# Fitting a nanobody to an aromatic patch on cubilin

Aromatic side chains on an exposed beta sheet pose a chemical problem: a binder has to cover their oily surfaces while leaving nearby polar groups with hydrogen-bond partners. The target here, a CUB domain of human cubilin, presents such a site to a nanobody. All structures and binding outcomes below are computed rather than measured.

Target sequence: CGGFLRTGDAPVFLFSPGWPDSYSNRVDCTWLIQAPDSTVELNILSLDIESHRTCAYDSLVIRDGDNNLAQQLAVLCGREIPGPIRSTGEYMFIRFTSDSSVTRAGFNASFHKS

Starting nanobody: EVQLLESGGGEVQPGGSLRLSCAASGFTLSTYPMSWYRQAPGKQREWVSIILIDGTTVYAESVKGRFTISRDNAKNTLYLQMSSLRAEDTAVYYCARHTYEGGRLNLDDDNAYWGQGTLVTVKP

Backbone model:
């Protein structure tokens, strides 16, 4: 799971492992998204990740930049779908992790250059 | 054997409407992401719309608010309802079946299974 993905004229879709079936325990997937000469808009289309007050168990983390130290744009779990998430530059870094127990349907998302 | 057969194309006046159909055989349509694409004469193929396995729909910006993708699982058929048609919508329209590879789907990738197409002509 994971990898480097570049936007084109059409959207690109990302899915949690096994979507629409449940993701596995101990998943750690990382995506780097590039929108050449533009910014990235990420839209969460479905979300069902193990719920926690601070998303400490399973989480989908979105960052504004090209690495795991970049500024966080969102940290997602549960079922509440946020509005569009936008980078300020041409990169967006996305990481999905699950802990040792409790799995859900996961997520489905699209991205395009904005 | 997997087959996709598009129909419903024809000539229409600007501002008019058409409904395209894509009859699927050899597989269950609702278990795959399904798309419409189009190719105008002398142009590259462009993506129009997709319906995902869970029923979520997404549209190209050029057709938002004018086109609606849907499916009828009992008839194993995909539809594209087109309205407010313009001259730039003139193209051969294709349906396509996608698969997931590694938890991702790139609509510019050439891994889809294609139909033969149906011509839509919007008169000037």

Numbering runs sequentially along each chain, with no antibody scheme, and residues belong to the nanobody unless marked as the target's. Its CDR2 and CDR3 loops make most of the starting contacts. Each variant is compared with the parent sequence, the best design up to that point.

## 1. Position 56

Q: Thr56 in CDR2 rests against target Leu45. Does asparagine in place of Thr56 improve recognition?

A: Yes, predicted recognition improves, and Asn56 is kept. It still touches target Leu45 and adds a hydrogen bond to that residue's backbone, while Asp54 gains one to target Asn108. These polar links may explain the gain.

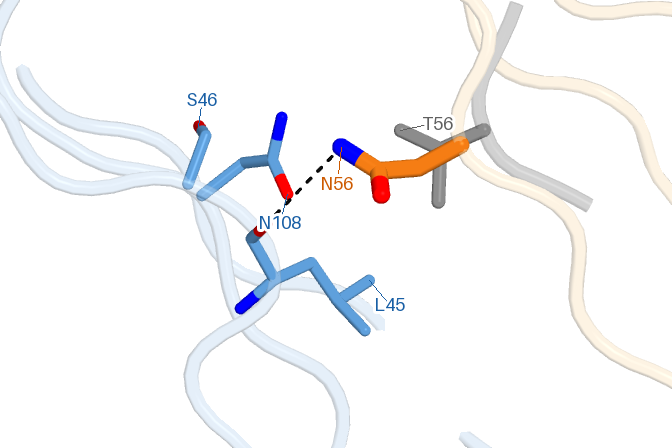
Asparagine (orange) in place of Thr56 (gray), beside target Leu45, Ser46 and Asn108 (blue). Here and below, any dashes link polar atoms that lie close in one sampled model; only those that persist from model to model count as bonds in the text.

## 2. Positions 52 and 103

Q: Leu52 touches target Phe13, and Gly103 pairs backbone to backbone with target Phe15. Should isoleucine in place of Leu52, with leucine in place of Gly103, weaken binding?

A: Yes, predicted binding is worse. Ile52 shifts to target Trp19, while Leu103 keeps the backbone bond and reaches target Ser16 and Pro17. Less coverage of target Phe13 may be the cost, though either replacement could be responsible.

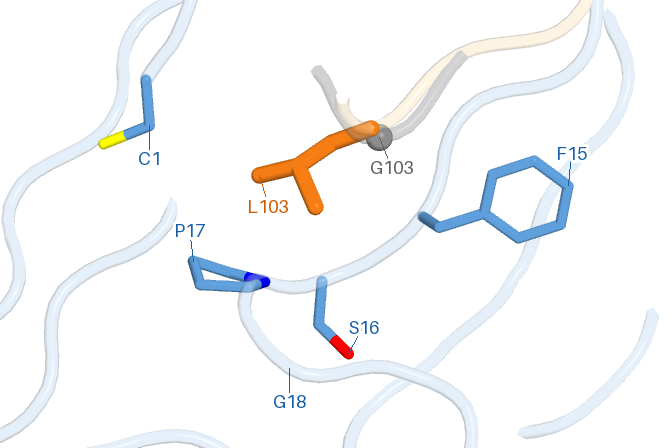
Leucine in place of Gly103, near target Phe15, Ser16 and Pro17.

## 3. Position 100

Q: Tyr100 in CDR3 touches target Phe15 and hydrogen-bonds to the backbone of target Trp19. Would one anticipate weaker binding with isoleucine in place of Tyr100?

A: No, better binding is predicted, and Ile100 joins the parent sequence. It gives up the hydrogen bond but lies against both aromatic side chains, which probably suits this oily spot. Ile53 also gains contact with target Pro20, and Leu105 with target Phe15.

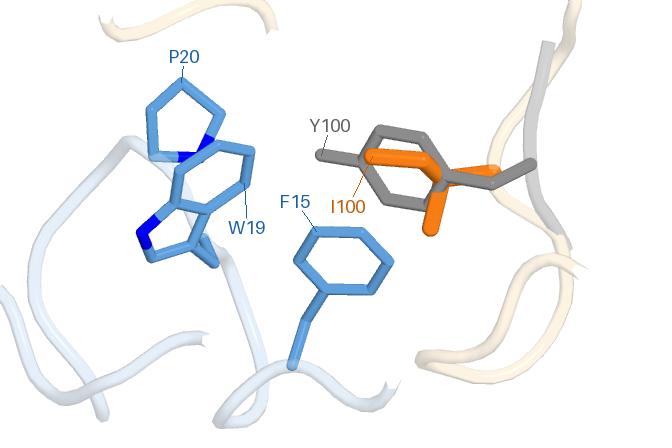
Isoleucine in place of Tyr100, with target Phe15, Trp19 and Pro20.

## 4. Position 100

Q: Ile100 covers target Phe15 and Trp19. Would arginine in place of Ile100 be preferred?

A: No, the parent sequence is predicted to bind far better. Arginine hydrogen-bonds to the backbone of target Trp19 but loses the packing against both rings, apparently a poor trade.

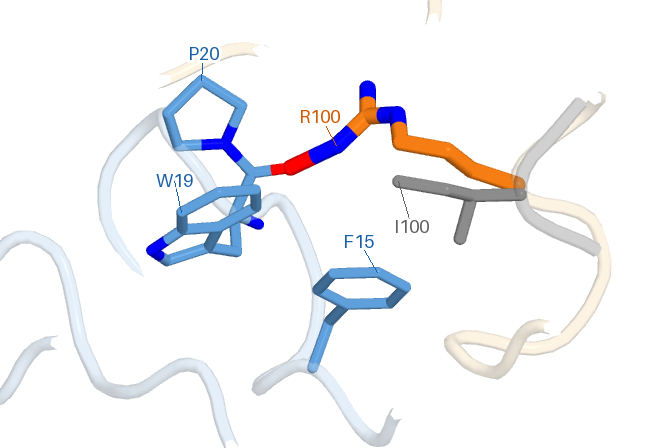
Arginine in place of Ile100, with target Phe15, Trp19 and Pro20.

## 5. Positions 56 and 107

Q: Asn56 now touches target Leu45 without the hydrogen bond, and Leu107 meets target Ala10 and Phe13. Is binding diminished by tyrosine in place of Asn56 and valine in place of Leu107?

A: Yes, predicted binding is greatly diminished. Tyr56 stays against target Leu45 and Val107 touches target Pro11 and Phe13, but Asp54 loses its bond to target Asn108. Tyrosine may crowd CDR2, or valine may be too short to pack well.

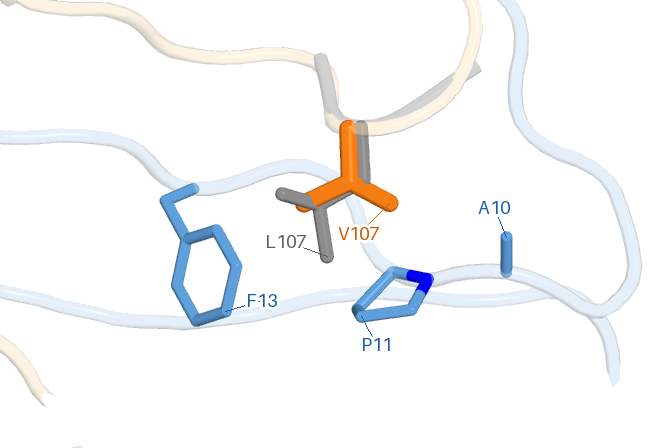
Valine in place of Leu107, near target Ala10, Pro11 and Phe13.

## 6. Position 56

Q: Asn56 sits against target Leu45. Does aspartate in place of Asn56 improve recognition?

A: No, predicted recognition worsens. Aspartate hydrogen-bonds to target Asn108 but leaves target Leu45. Aspartate and asparagine are nearly the same shape, so the negative charge is the likely difficulty.

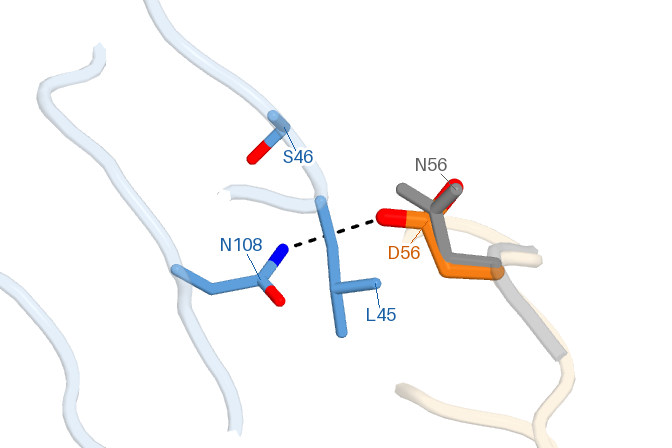
Aspartate in place of Asn56, beside target Leu45, Ser46 and Asn108.

## 7. Position 105

Q: Leu105 lies against target Phe13 and Phe15 and shares a backbone hydrogen bond with the former. Should the variant with arginine in place of Leu105 bind worse?

A: Yes, it is predicted to bind far worse. No reliable bound arrangement emerges, so the new contacts are unknown. Burying a charge against these rings would plausibly be costly.

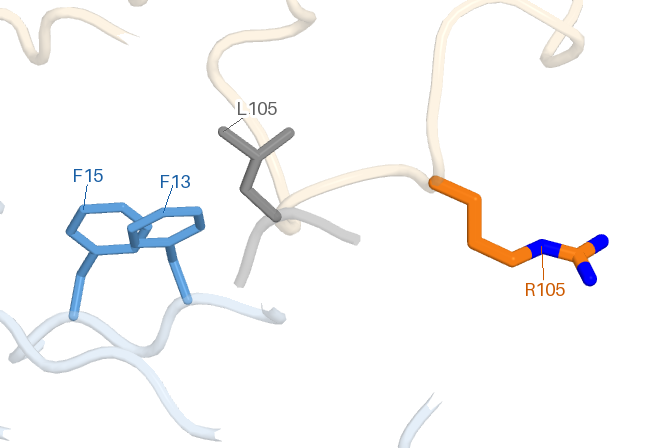
Arginine in place of Leu105, overlaid on the earlier design's pose, with target Phe13 and Phe15.

## 8. Positions 52 and 100

Q: Leu52 touches target Phe13, and Ile100 touches target Phe15 and Trp19. Would one anticipate weaker binding with valine in place of Leu52 and leucine in place of Ile100?

A: Yes, much weaker binding is predicted. Both positions keep their partners, and Val52 adds target Trp19, although Asp54 loses its bond to target Asn108. The contacts do not readily explain so large a drop.

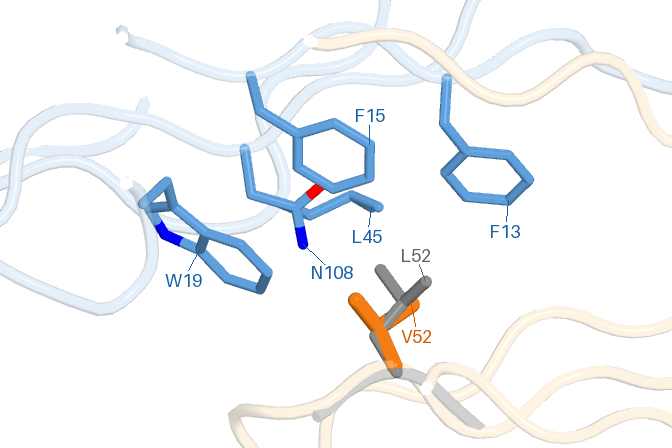
Valine in place of Leu52, near target Phe13, Trp19 and Asn108.

## 9. Positions 56 and 107

Q: Asn56 meets target Leu45, and Leu107 meets target Ala10 and Phe13. Would methionine in place of Asn56, with isoleucine in place of Leu107, be preferred?

A: No, the parent sequence is expected to bind far better. Those contacts persist and Ile107 adds target Pro11, while framework Trp47 loses target Ala10. Such small shifts leave the cause unclear.

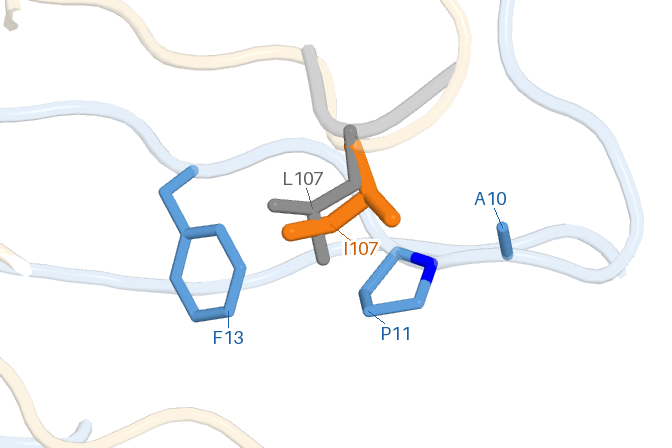
Isoleucine in place of Leu107, near target Ala10, Pro11 and Phe13.

## 10. Position 54

Q: Asp54 touches target Trp19 and hydrogen-bonds to target Asn108. Is binding diminished by phenylalanine in place of Asp54?

A: Yes, modelled binding falls sharply. The ring meets target Trp19 and Pro20 but cannot make the hydrogen bond, and Ile53 loses its own contact with that proline. A small polar side chain seems to fit better.

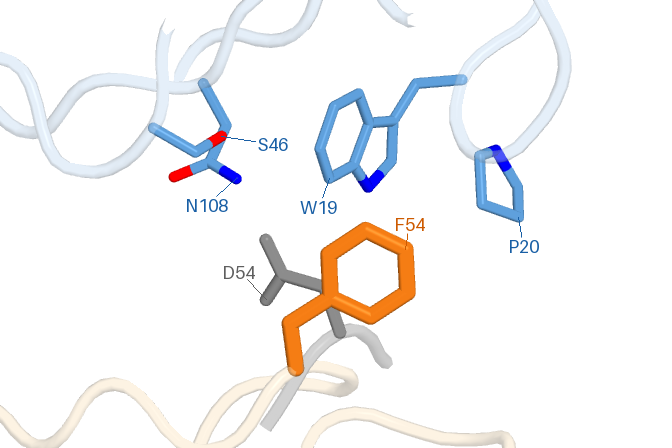
Phenylalanine in place of Asp54, with target Trp19, Pro20 and Asn108.

## 11. Positions 52 and 104

Q: Leu52 touches target Phe13, while Arg104 touches target Leu5 and hydrogen-bonds to the backbone of target Phe4. Does lysine in place of Leu52, with methionine in place of Arg104, improve recognition?

A: No, computed recognition worsens. Lys52 meets target Phe13 and Phe15 and bonds to target Asn108, which Asp54 releases. Met104 spreads across a patch including target Leu5, Leu14 and Trp31. The cost of burying lysine may outweigh the wider contact, but its effect is not isolated.

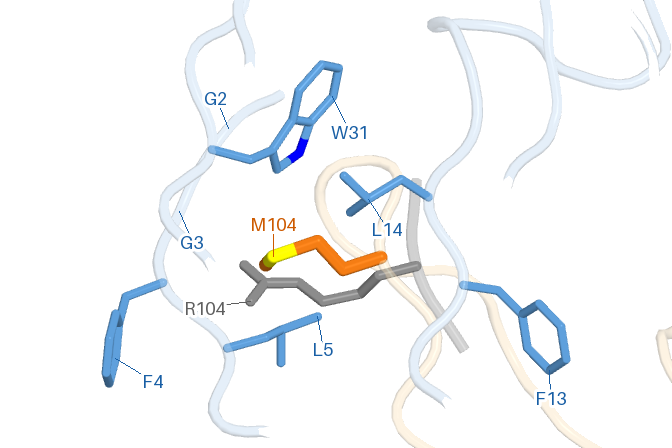
Methionine in place of Arg104, near target Phe4, Leu5, Leu14 and Trp31.

## 12. Positions 104 and 106

Q: Arg104 contacts target Phe4 and Leu5, and Asn106 rests on target Val12. Should tyrosine in place of Arg104, with serine in place of Asn106, weaken binding?

A: No, the variant is predicted to bind better, and both replacements carry forward. Tyr104 lies against target Leu5 without arginine's hydrogen bond, and Ser106 only grazes target Val12. An uncharged ring may suit the leucine, but neither replacement can be credited alone.

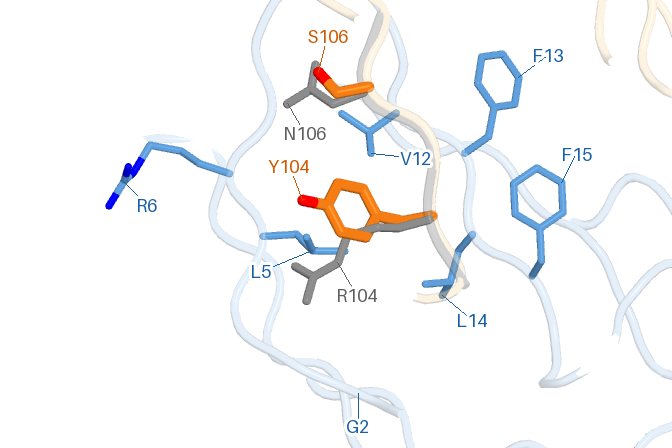
Tyrosine in place of Arg104 and serine in place of Asn106, with target Leu5 and Val12.

## 13. Position 54

Q: Asp54 still contacts target Trp19 and Asn108. Would one anticipate weaker binding with asparagine in place of Asp54?

A: No, comparable binding is predicted, and the parent sequence stays. Asn54 still touches target Trp19 and bonds to target Ser46, while Asn56 moves its hydrogen bond from target Leu45 to target Asn108. The polar network appears able to rearrange without the charge.

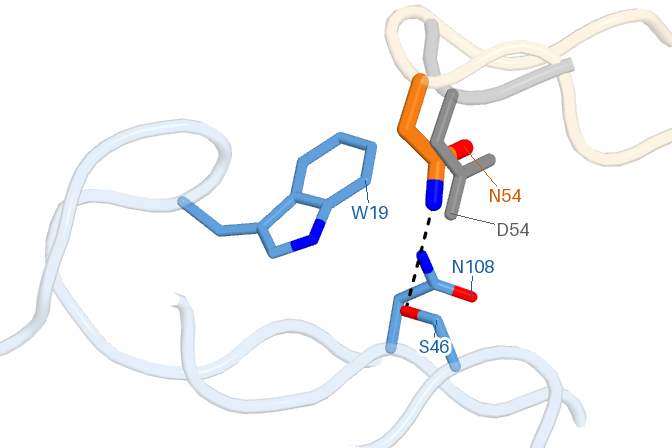
Asparagine in place of Asp54, with target Trp19, Ser46 and Asn108.

## 14. Position 107

Q: Leu107 now rests against target Pro11 and Phe13. Would lysine in place of Leu107 be preferred?

A: No, the parent sequence is predicted to bind far better. Lysine leaves both partners and touches only target Ala10, probably because its charged tip favors water over this nonpolar surface.

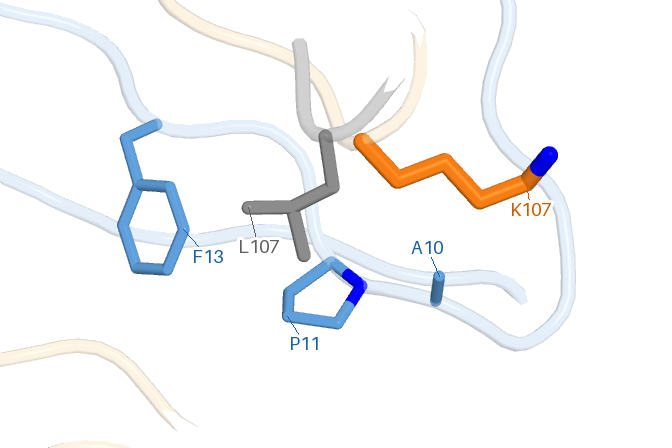
Lysine in place of Leu107, near target Ala10, Pro11 and Phe13.

## 15. Positions 54 and 56

Q: Asp54 contacts target Trp19 and Asn108, while Asn56 touches target Leu45 and bonds to its backbone. Is binding diminished by threonine in place of Asp54 and arginine in place of Asn56?

A: Yes, predicted binding drops steeply. Arg56 preserves asparagine's contacts, and Thr54 touches target Trp19 but makes no bond to target Asn108. That loss, or arginine's bulk and charge, may be responsible.

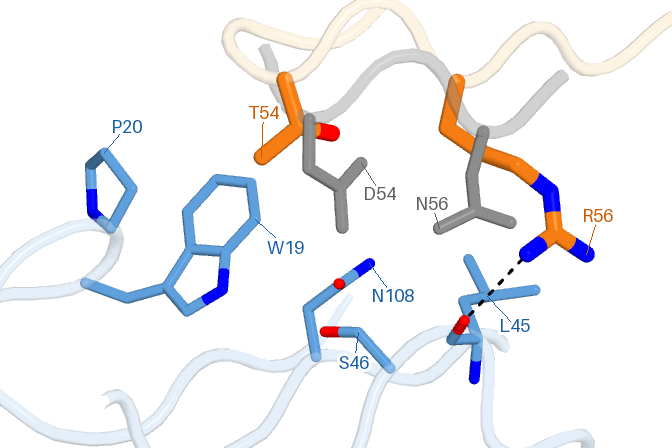
Threonine in place of Asp54 and arginine in place of Asn56, with target Trp19, Leu45 and Asn108.

## 16. Positions 56 and 105

Q: Asn56 engages target Leu45, and Leu105 covers target Phe13 and Phe15. Does aspartate in place of Asn56, with tryptophan in place of Leu105, improve recognition?

A: No, predicted recognition is far worse, and the nanobody cannot be placed reliably. Tryptophan may be too large here, though Asp56 is already unfavorable by itself in variant 6.

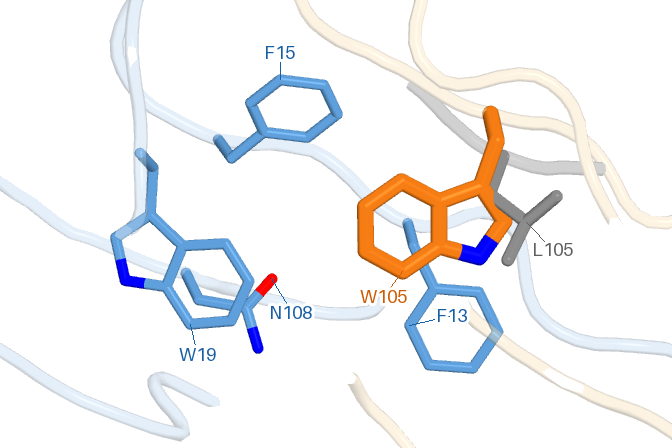
Tryptophan in place of Leu105, with target Phe13, Phe15 and Trp19.

## What this site asks of a binder

The best design is variant 12, carrying Asn56, Ile100, Tyr104 and Ser106. It is predicted to bind far better than the starting nanobody, with a confidently modelled interface.

Final sequence: EVQLLESGGGEVQPGGSLRLSCAASGFTLSTYPMSWYRQAPGKQREWVSIILIDGNTVYAESVKGRFTISRDNAKNTLYLQMSSLRAEDTAVYYCARHTIEGGYLSLDDDNAYWGQGTLVTVKP

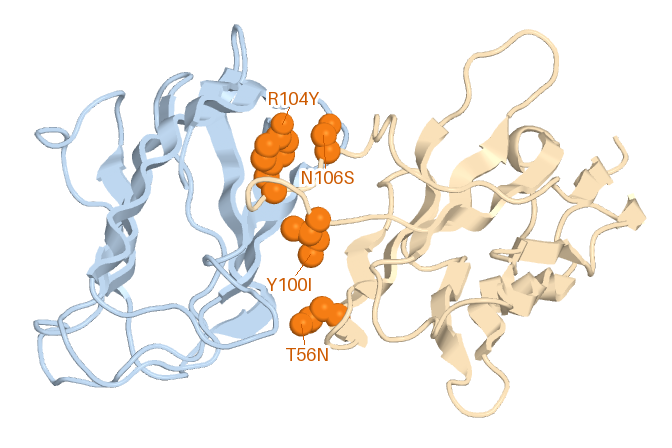
The final complex, with the target pale blue, the nanobody pale orange and the side chains that differ from the start as orange spheres.

The predictions favor aliphatic side chains over the target's aromatic rings. Ile50, Leu52, Val58, Leu105 and Leu107 gather around target Phe13, while Ile100 covers target Phe15 and Trp19. Backbone hydrogen bonds from Gly103 and Leu105 hold CDR3 along the target's strand.

At the rim, they favor small hydrogen-bonding residues: aspartate or asparagine at 54 and asparagine at 56, near target Leu45 and Asn108. Tyr104 and Ser106 are favored as a pair.

They argue against positive charge at 100, 105 or 107, phenylalanine at 54 and aspartate at 56. Bulkier residues at 56 and conservative swaps at 52, 100 and 107 also fare poorly, though these appear only in paired replacements. Added contact alone is a poor guide to predicted binding at this site.